Target, the ribonuclease VapC from Cyanophyceae: MSYLLDTNILTAILKKNEQITNKLEEVDFIGQEVFISRIAYYESKRGLIYANATRQLSELNEVCTNYKILFLDNLEIFERACEIHLDLKRRGNRLEDADILIAATAIAHGLILVSHDSDMQRVPGISLEDWLQTES

Starting binder, a 113-residue nanobody: DVQLVESGGGLVQPGGSLRLSCAASESIFRGRAMAWYRQGPGEQRELVAVITSKGRIEYADSVKGRFTISRDNAKNMVYLLMSNLRPEDTAVYYCNRRNGTPWGQGTQVTVSS

In silico complex, binder last:
């Protein structure tokens, strides 16, 4: 069982969120793999550049070197993205292209997407977990 | 630049002991489960032991009772005390967060009579 982290989870790692840190340690201990999409890196970095967050930019780079990175280098990713886009358009739903590509990456690699964005539930065939969700 | 530094390997006779050390950067180490792996000639890298920040430990069956993993959270250090060494323990030993990247250079352990 293996995971792909969305941008909002990467942000939580940079903020040293305790809930995410504890979950990552549990995942480490039982030997499950964790991946980061280069797209999530891009989304995080563009926001940090806009905010002039020099320290956090350095931290982003360090965090990303500590994980296995998945790239947009597989045709299947784009085939899944096209299918997702068509399905969403037919249902009148919207996701930004970056979110579609991240979801397609998870599906193409058979990974569980970790995201706090409930809109990801709209993606057909997605396996989704929210590590920031608290019990109500 | 260098985030993981393994040391303490060497040549030792069967039945001997060695203590390996791993210095890790805070970004790899803090709050994460750390592990020792080994890779013998022509083999895949295999897990030897894992330890959480709170001291929960698991060992591979092949080393139980002979190896002891420990960590110093204040110094970002992980250790592997190897006792009663056997020729089949010969390998390059690596530390990392479990399933982490990148890898250090490792430290060679050679058990030979």
């Amino acid at each position: 069982m293996s995971y792909l982290l969305d941008t909002n989870i990467l942000t939580a790692i940079l903020k040293k969120n305790e809930q995410i840190t504890n979950k990552l340690e549990e995942v480490d201990f039982i030997g499950q793999e964790v991946f980061i999409s280069r797209i999530a890196y891009y989304e995080s970095k563009r926001g940090l550049i806009y905010a002039n967050a020099t320290r956090q930019l350095s931290e982003l780079n360090e965090v990303c070197t500590n994980y296995k990175i998945l790239f947009l280098d597989n045709l299947e990713i784009f085939e899944r993205a096209c299918e997702i886009h068509l399905d969403l358009k037919r249902r009148g739903n919207r996701l930004e292209d970056a979110d579609i590509l991240i979801a397609a990456t998870a599906i193409a690699h058979g990974l569980i997407l970790v995201s706090h964005d409930s809109d990801m539930q709209r993606v057909p065939g997605i396996s989704l977990e929210d590590w920031l969700q608290t019990e109500s | 630049d260098v985030q993981l530094v393994e040391s303490g390997g060497g040549l030792v006779q069967p039945g001997g002991s060695l203590r390996l050390s791993c210095a890790a950067s805070e970004s790899i180490f803090r709050g994460r489960a750390m592990a020792w792996y080994r890779q013998g000639p022509g083999e895949q890298r295999e897990l030897v032991a894992v330890i959480t920040s709170k001291g929960r430990i698991e060992y591979a069956d092949s080393v139980k009772g002979r190896f002891t993993i420990s960590r110093d959270n204040a110094k970002n250090m992980v250790y592997l005390l190897m006792s009663n060494l056997r020729p089949e323990d010969t390998a390059v030993y690596y530390c990392n967060r479990r399933n982490g990247t990148p890898w250090g250079q490792g430290t060679q352990v050679t058990v030979s009579s």

Residues are numbered sequentially along each chain, not by an antibody scheme. The site was mostly helical, with a stretch around the target's Glu25, Asp28 and Phe29 and another running from Glu62 to Lys68. At the start, the binder's CDR1 reached both stretches, CDR2 gathered around Phe29 and Glu25, and CDR3 lay against the target's Asp28, Gly31, Glu33 and Lys68. All structures and binding effects here were computed rather than measured, so they may be mistaken.

Trial 1 combined T52N in CDR2 with G100N in CDR3, and the predicted effect was positive. Thr52 had packed against the target's Glu25 and Phe29, whereas Asn52 kept only Phe29. Gly100 had grazed the target's Asn66, and Asn100 found no stable partner. The pose shifted: the binder's Lys54 gained a salt bridge to Glu25 and its Arg32 settled against Asp28 while losing a hydrogen bond to Tyr67. The binder's Arg30 also moved away from the like-charged Lys16. This trial could not apportion the credit, and both changes went into the running best.

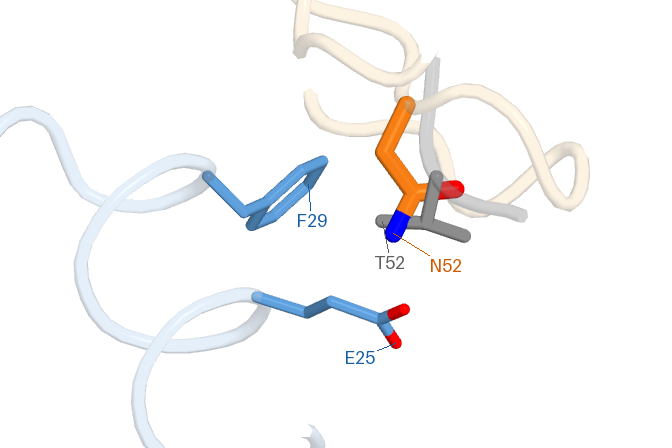
T52N beside the target's Glu25 and Phe29, with the old side chain gray, the new one orange and target residues blue. Only one of the repeated predictions is pictured each time, with dashes for its possible hydrogen bonds; the discussion ignores those that don't recur across predictions.

Trial 2, S27N in CDR1, was predicted to be advantageous. Ser27 by then had no lasting contact, and Asn27 just brushed the target's Asn66. So faint a contact did little to explain the gain. The change was carried forward.

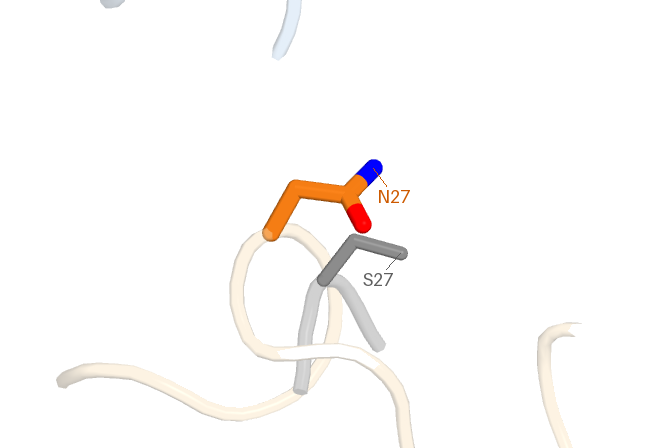
S27N, with no target residue near enough to be drawn.

For N99D in CDR3, trial 3, the predicted effect was positive. Asn99 had hydrogen-bonded to the backbone of the target's Gly31 and packed against Glu33, while Asp99 lay against Lys68 instead. A carboxylate plausibly suited a lysine neighbor better than a glutamate, although no salt bridge appeared. In CDR1, Asn27 and Arg30 gained backbone hydrogen bonds to the target's Asn66, and Arg32 now packed against it. Asp99 joined the running best.

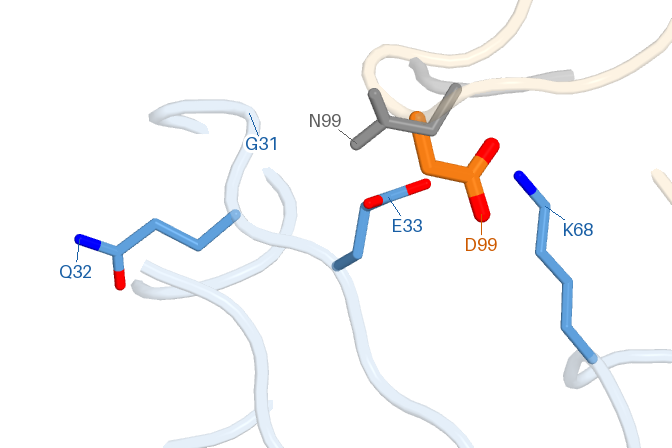
N99D with the target's Gly31, Gln32, Glu33 and Lys68.

Trial 4 made R32N in CDR1, which was predicted to be severely damaging. Arg32 had linked both stretches of the site, forming a salt bridge with the target's Asp28, hydrogen-bonding to the Asn66 backbone and packing against both residues. With the short, neutral asparagine, which probably could not span that gap, no reliable pose emerged. Arg32 stayed.

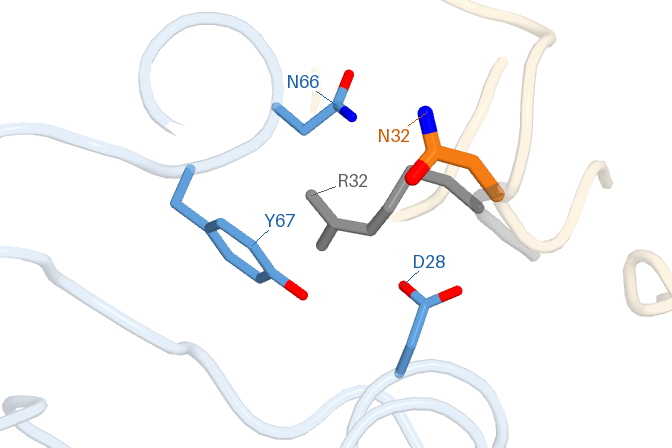
R32N with the target's Asp28, Asn66 and Tyr67.

In trial 5, V50W in CDR2 had a strongly negative predicted effect. Val50 had made a compact hydrophobic contact with the target's Phe29, and the tryptophan variant could not be placed with confidence. The indole may have taken up room that Phe29 needed. The change was dropped.

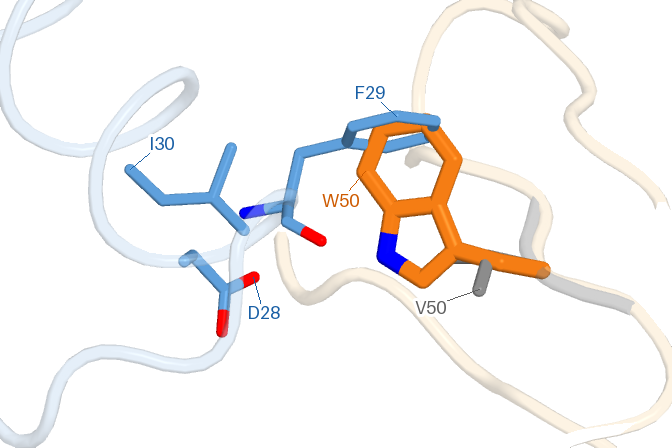
V50W laid onto the earlier design's pose, near the target's Asp28, Phe29 and Ile30.

R32K, trial 6, was predicted to be highly damaging and was not kept. Lys32 preserved the salt bridge to the target's Asp28 and the contacts with Asn66, but no longer packed against Asp28. The binder's Asn27 and Arg30 also lost their backbone hydrogen bonds to Asn66. Positive charge alone was evidently insufficient, perhaps because arginine's longer reach and flat guanidinium group helped position the whole loop.

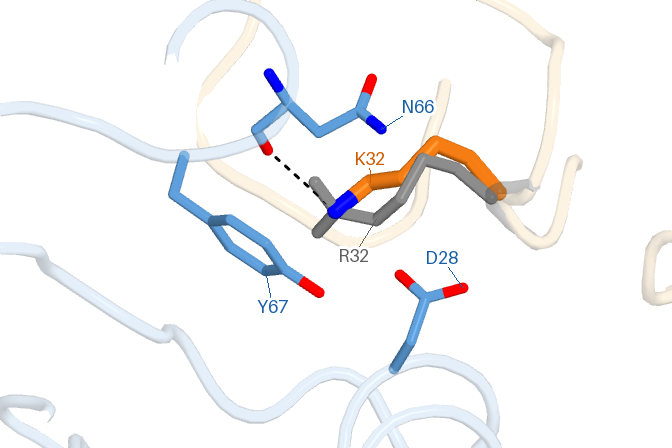
R32K with the target's Asp28, Asn66 and Tyr67.

Trial 7 tested R32Q, and the predicted effect was sharply negative. Glutamine could donate hydrogen bonds but had no charge to offer the target's Asp28, and it was shorter than the arginine that had also reached Asn66. The model found no convincing binding mode, and the running best stood.

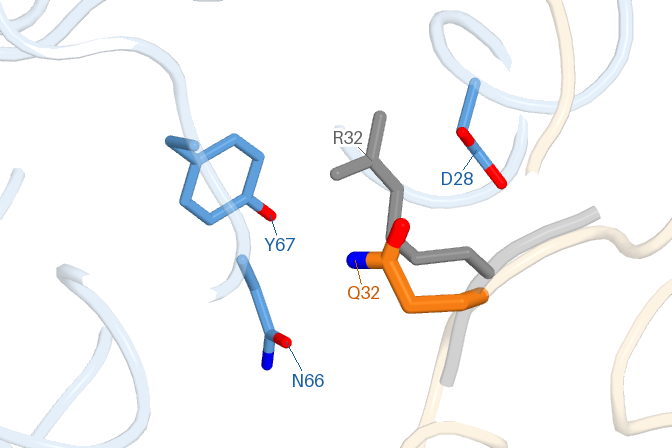
R32Q with the target's Asp28, Asn66 and Tyr67.

Trial 8 paired I51H with R56V in CDR2, a combination predicted to be very damaging. Ile51 had only skimmed the target's Phe29, while Arg56 had packed against that ring and formed a salt bridge with Glu26. The variant had no dependable pose. Losing the salt bridge or putting a polar ring at position 51 could each have been responsible, and neither change was retained.

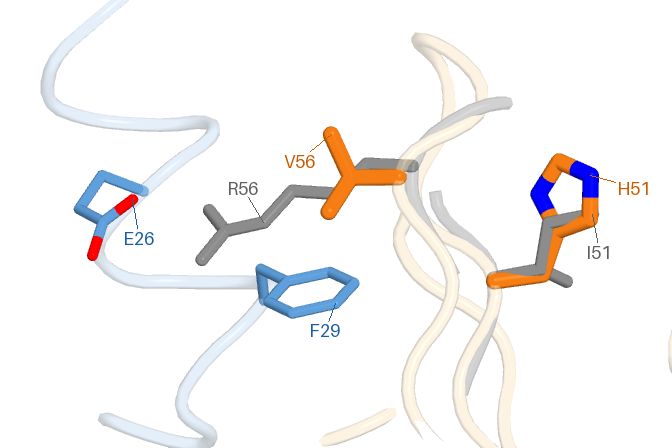
R56V and I51H laid onto the earlier design's pose, near the target's Glu26 and Phe29.

With R98Y in CDR3, trial 9, the predicted effect was strongly negative. Arg98 had hydrogen-bonded to the backbone of the target's Phe29 and Ile30 and rested against its Gly31. Guanidinium groups suit exposed backbone carbonyls, and a rigid phenol probably could not substitute. The complex became uncertain, so Arg98 remained.

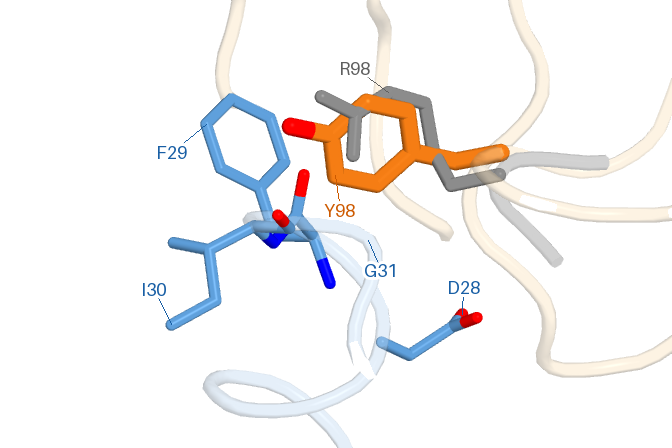
R98Y laid onto the earlier design's pose, near the target's Asp28, Phe29, Ile30 and Gly31.

Trial 10 introduced R32I, predicted to be badly damaging. Isoleucine's short, branched hydrocarbon could supply neither the salt bridge to the target's Asp28 nor a side-chain hydrogen bond to the Asn66 backbone. It gave no trustworthy pose and was discarded.

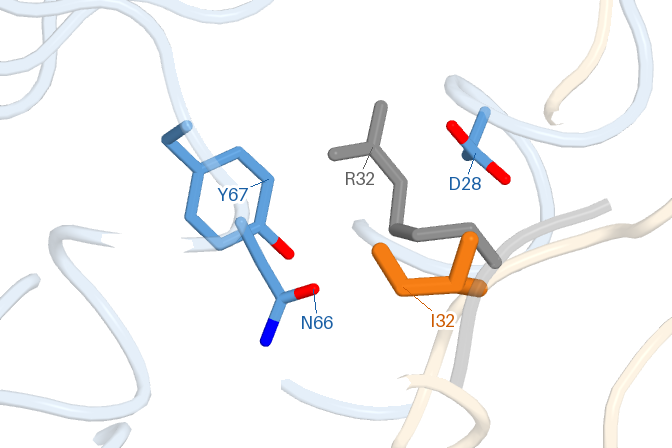
R32I with the target's Asp28, Asn66 and Tyr67.

Trial 11 was the reversion N52T, and its predicted effect was heavily negative. Thr52 added packing against the target's Glu25 to the Phe29 contact, the binder's Ser53 regained hydrogen bonds to Glu25, and its Asn27 touched Glu62. However, the binder's Arg30 and Arg32 lost their hydrogen bonds to the target's Asn66. Threonine seemed to favor a pose that gripped Glu25 at the expense of Asn66. This isolated Asn52 as valuable in the running best, where it stayed.

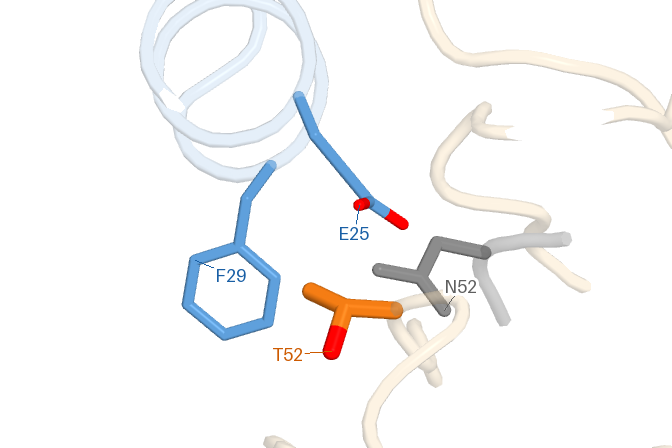
N52T with the target's Glu25 and Phe29.

In trial 12, G31L and R32K together in CDR1 were predicted to be severely damaging. The binder's Gly31 had hardly met the target's Asp28, whereas Leu31 packed against Thr21, Leu24 and Glu25. Lys32 kept the Asp28 salt bridge but lacked the hydrogen bond to the Asn66 backbone. The binder's Asn27 and Arg30 lost their bonds to Asn66, and Arg30 sat near the target's Glu59 and the like-charged Lys16. Since R32K had fared poorly alone, the leucine could not be blamed, but its new packing brought no rescue. Both were dropped.

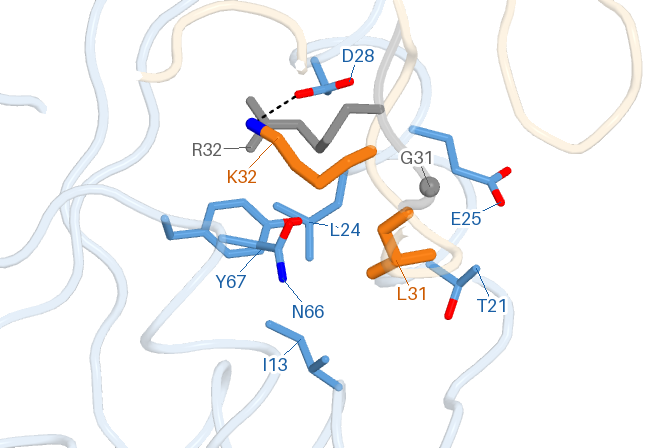
R32K and G31L with the target's Ile13, Thr21, Leu24, Glu25, Asp28, Asn66 and Tyr67.

I28V in CDR1, trial 13, had a negative predicted effect. The binder's Ile28 had lightly touched the target's Asn66, and valine, one carbon smaller, made no persistent contact. That carbon may have supported the interface edge or the loop itself, so isoleucine was retained.

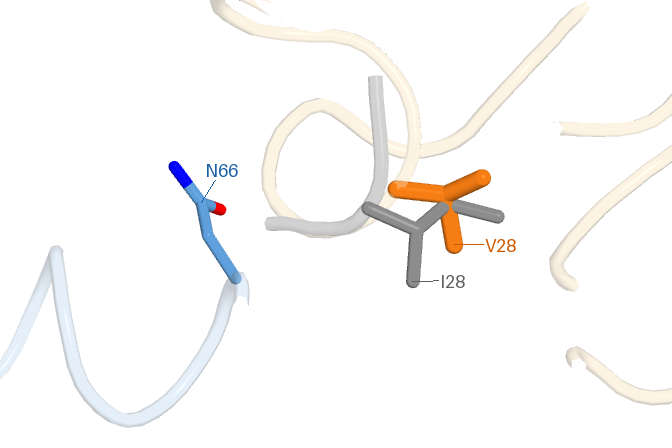
I28V beside the target's Asn66.

Trial 14, the reversion N100G, was predicted to be damaging. Asparagine and glycine both made a backbone hydrogen bond to the target's Lys68, so the contacts did not account for the difference. Glycine may have left CDR3 too flexible. Asn100 stayed.

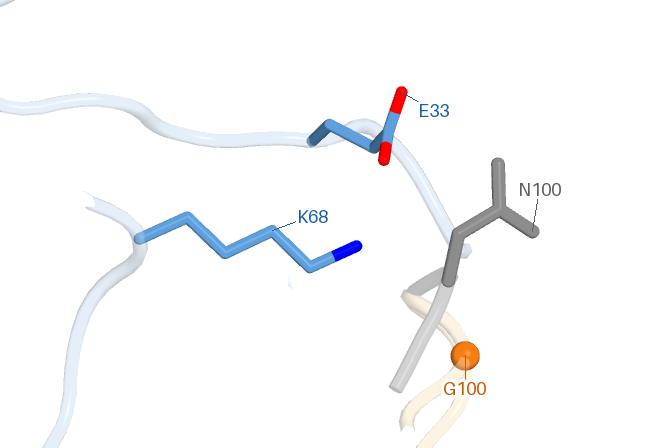
N100G with the target's Glu33 and Lys68.

For trial 15, I51Y, the predicted effect was strongly negative, and the change was rejected. Ile51 had made only marginal contact with the target's Phe29, yet tyrosine left no credible pose. This position usually faces into a nanobody's core, so a larger ring may have distorted CDR2.

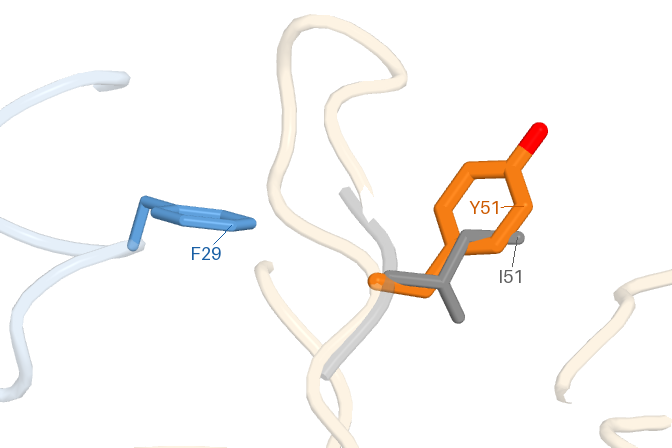
I51Y laid onto the earlier design's pose, beside the target's Phe29.

Trial 16 combined I57W in CDR2 with R98W in CDR3 and was predicted to be highly damaging. Ile57 had merely grazed the target's Phe29, while Arg98 had bonded to the backbone of Phe29 and Ile30. No reliable complex was obtained, and neither change was kept. Losing Arg98 would fit the tyrosine result, but the tryptophans' effects could not be separated.

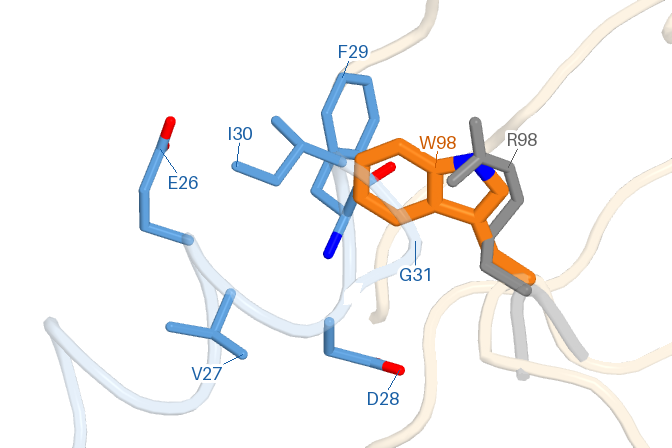
R98W laid onto the earlier design's pose, near the target's Glu26, Val27, Asp28, Phe29, Ile30 and Gly31.

N100E, trial 17, was predicted to be tolerated, with essentially no net effect. Asn100's backbone hydrogen bond to the target's Lys68 gave way to a glancing contact, and the glutamate formed no salt bridge. Together with the glycine result, this suggested that having a side chain here mattered more than its charge. The running best was unchanged.

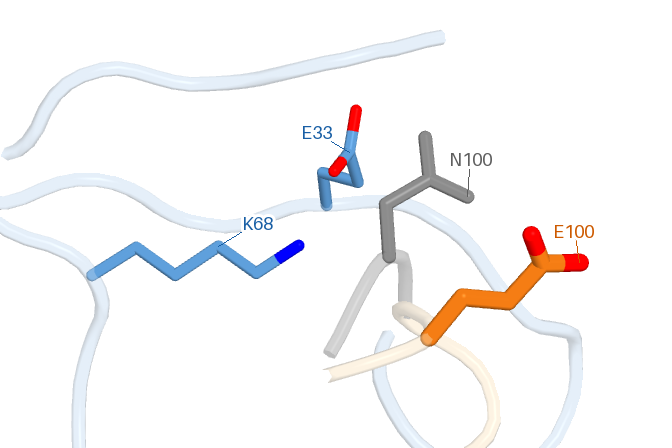
N100E with the target's Glu33 and Lys68.

The best design overall came from trial 3 and carried S27N, T52N, N99D and G100N. It was predicted to bind far better than the starting nanobody, with a confidently modelled interface.

Its sequence: DVQLVESGGGLVQPGGSLRLSCAASENIFRGRAMAWYRQGPGEQRELVAVINSKGRIEYADSVKGRFTISRDNAKNMVYLLMSNLRPEDTAVYYCNRRDNTPWGQGTQVTVSS

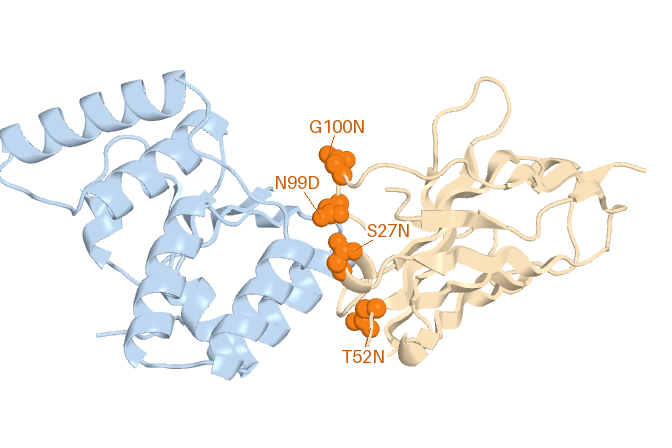
The whole final complex, with the target pale blue, the binder pale orange and side chains that differ from the start as orange spheres.

For this target, the predictions favored a binder that held Asp28 and Asn66 together while surrounding Phe29. That called for arginine at binder position 32, where lysine, glutamine, asparagine and isoleucine all fell far short, supported by backbone hydrogen bonds from Asn27 and Arg30 to the target's Asn66. Around Phe29, they favored a compact Val50 and asparagine over threonine at 52, with the binder's Arg98 bonding to the adjacent target backbone. The binder's Lys54, Arg56 and Arg30 paired with the target's Glu25, Glu26 and Glu62, though none was tested alone. Near the target's Lys68, the preference was for aspartate at binder position 99 and asparagine or glutamate at 100.

The changes to avoid, on these predictions, were bulky aromatics at binder positions 50, 51 and 98, trimming Ile28, glycine at 100, and extra contacts gained at the cost of CDR1's hold on the target's Asn66.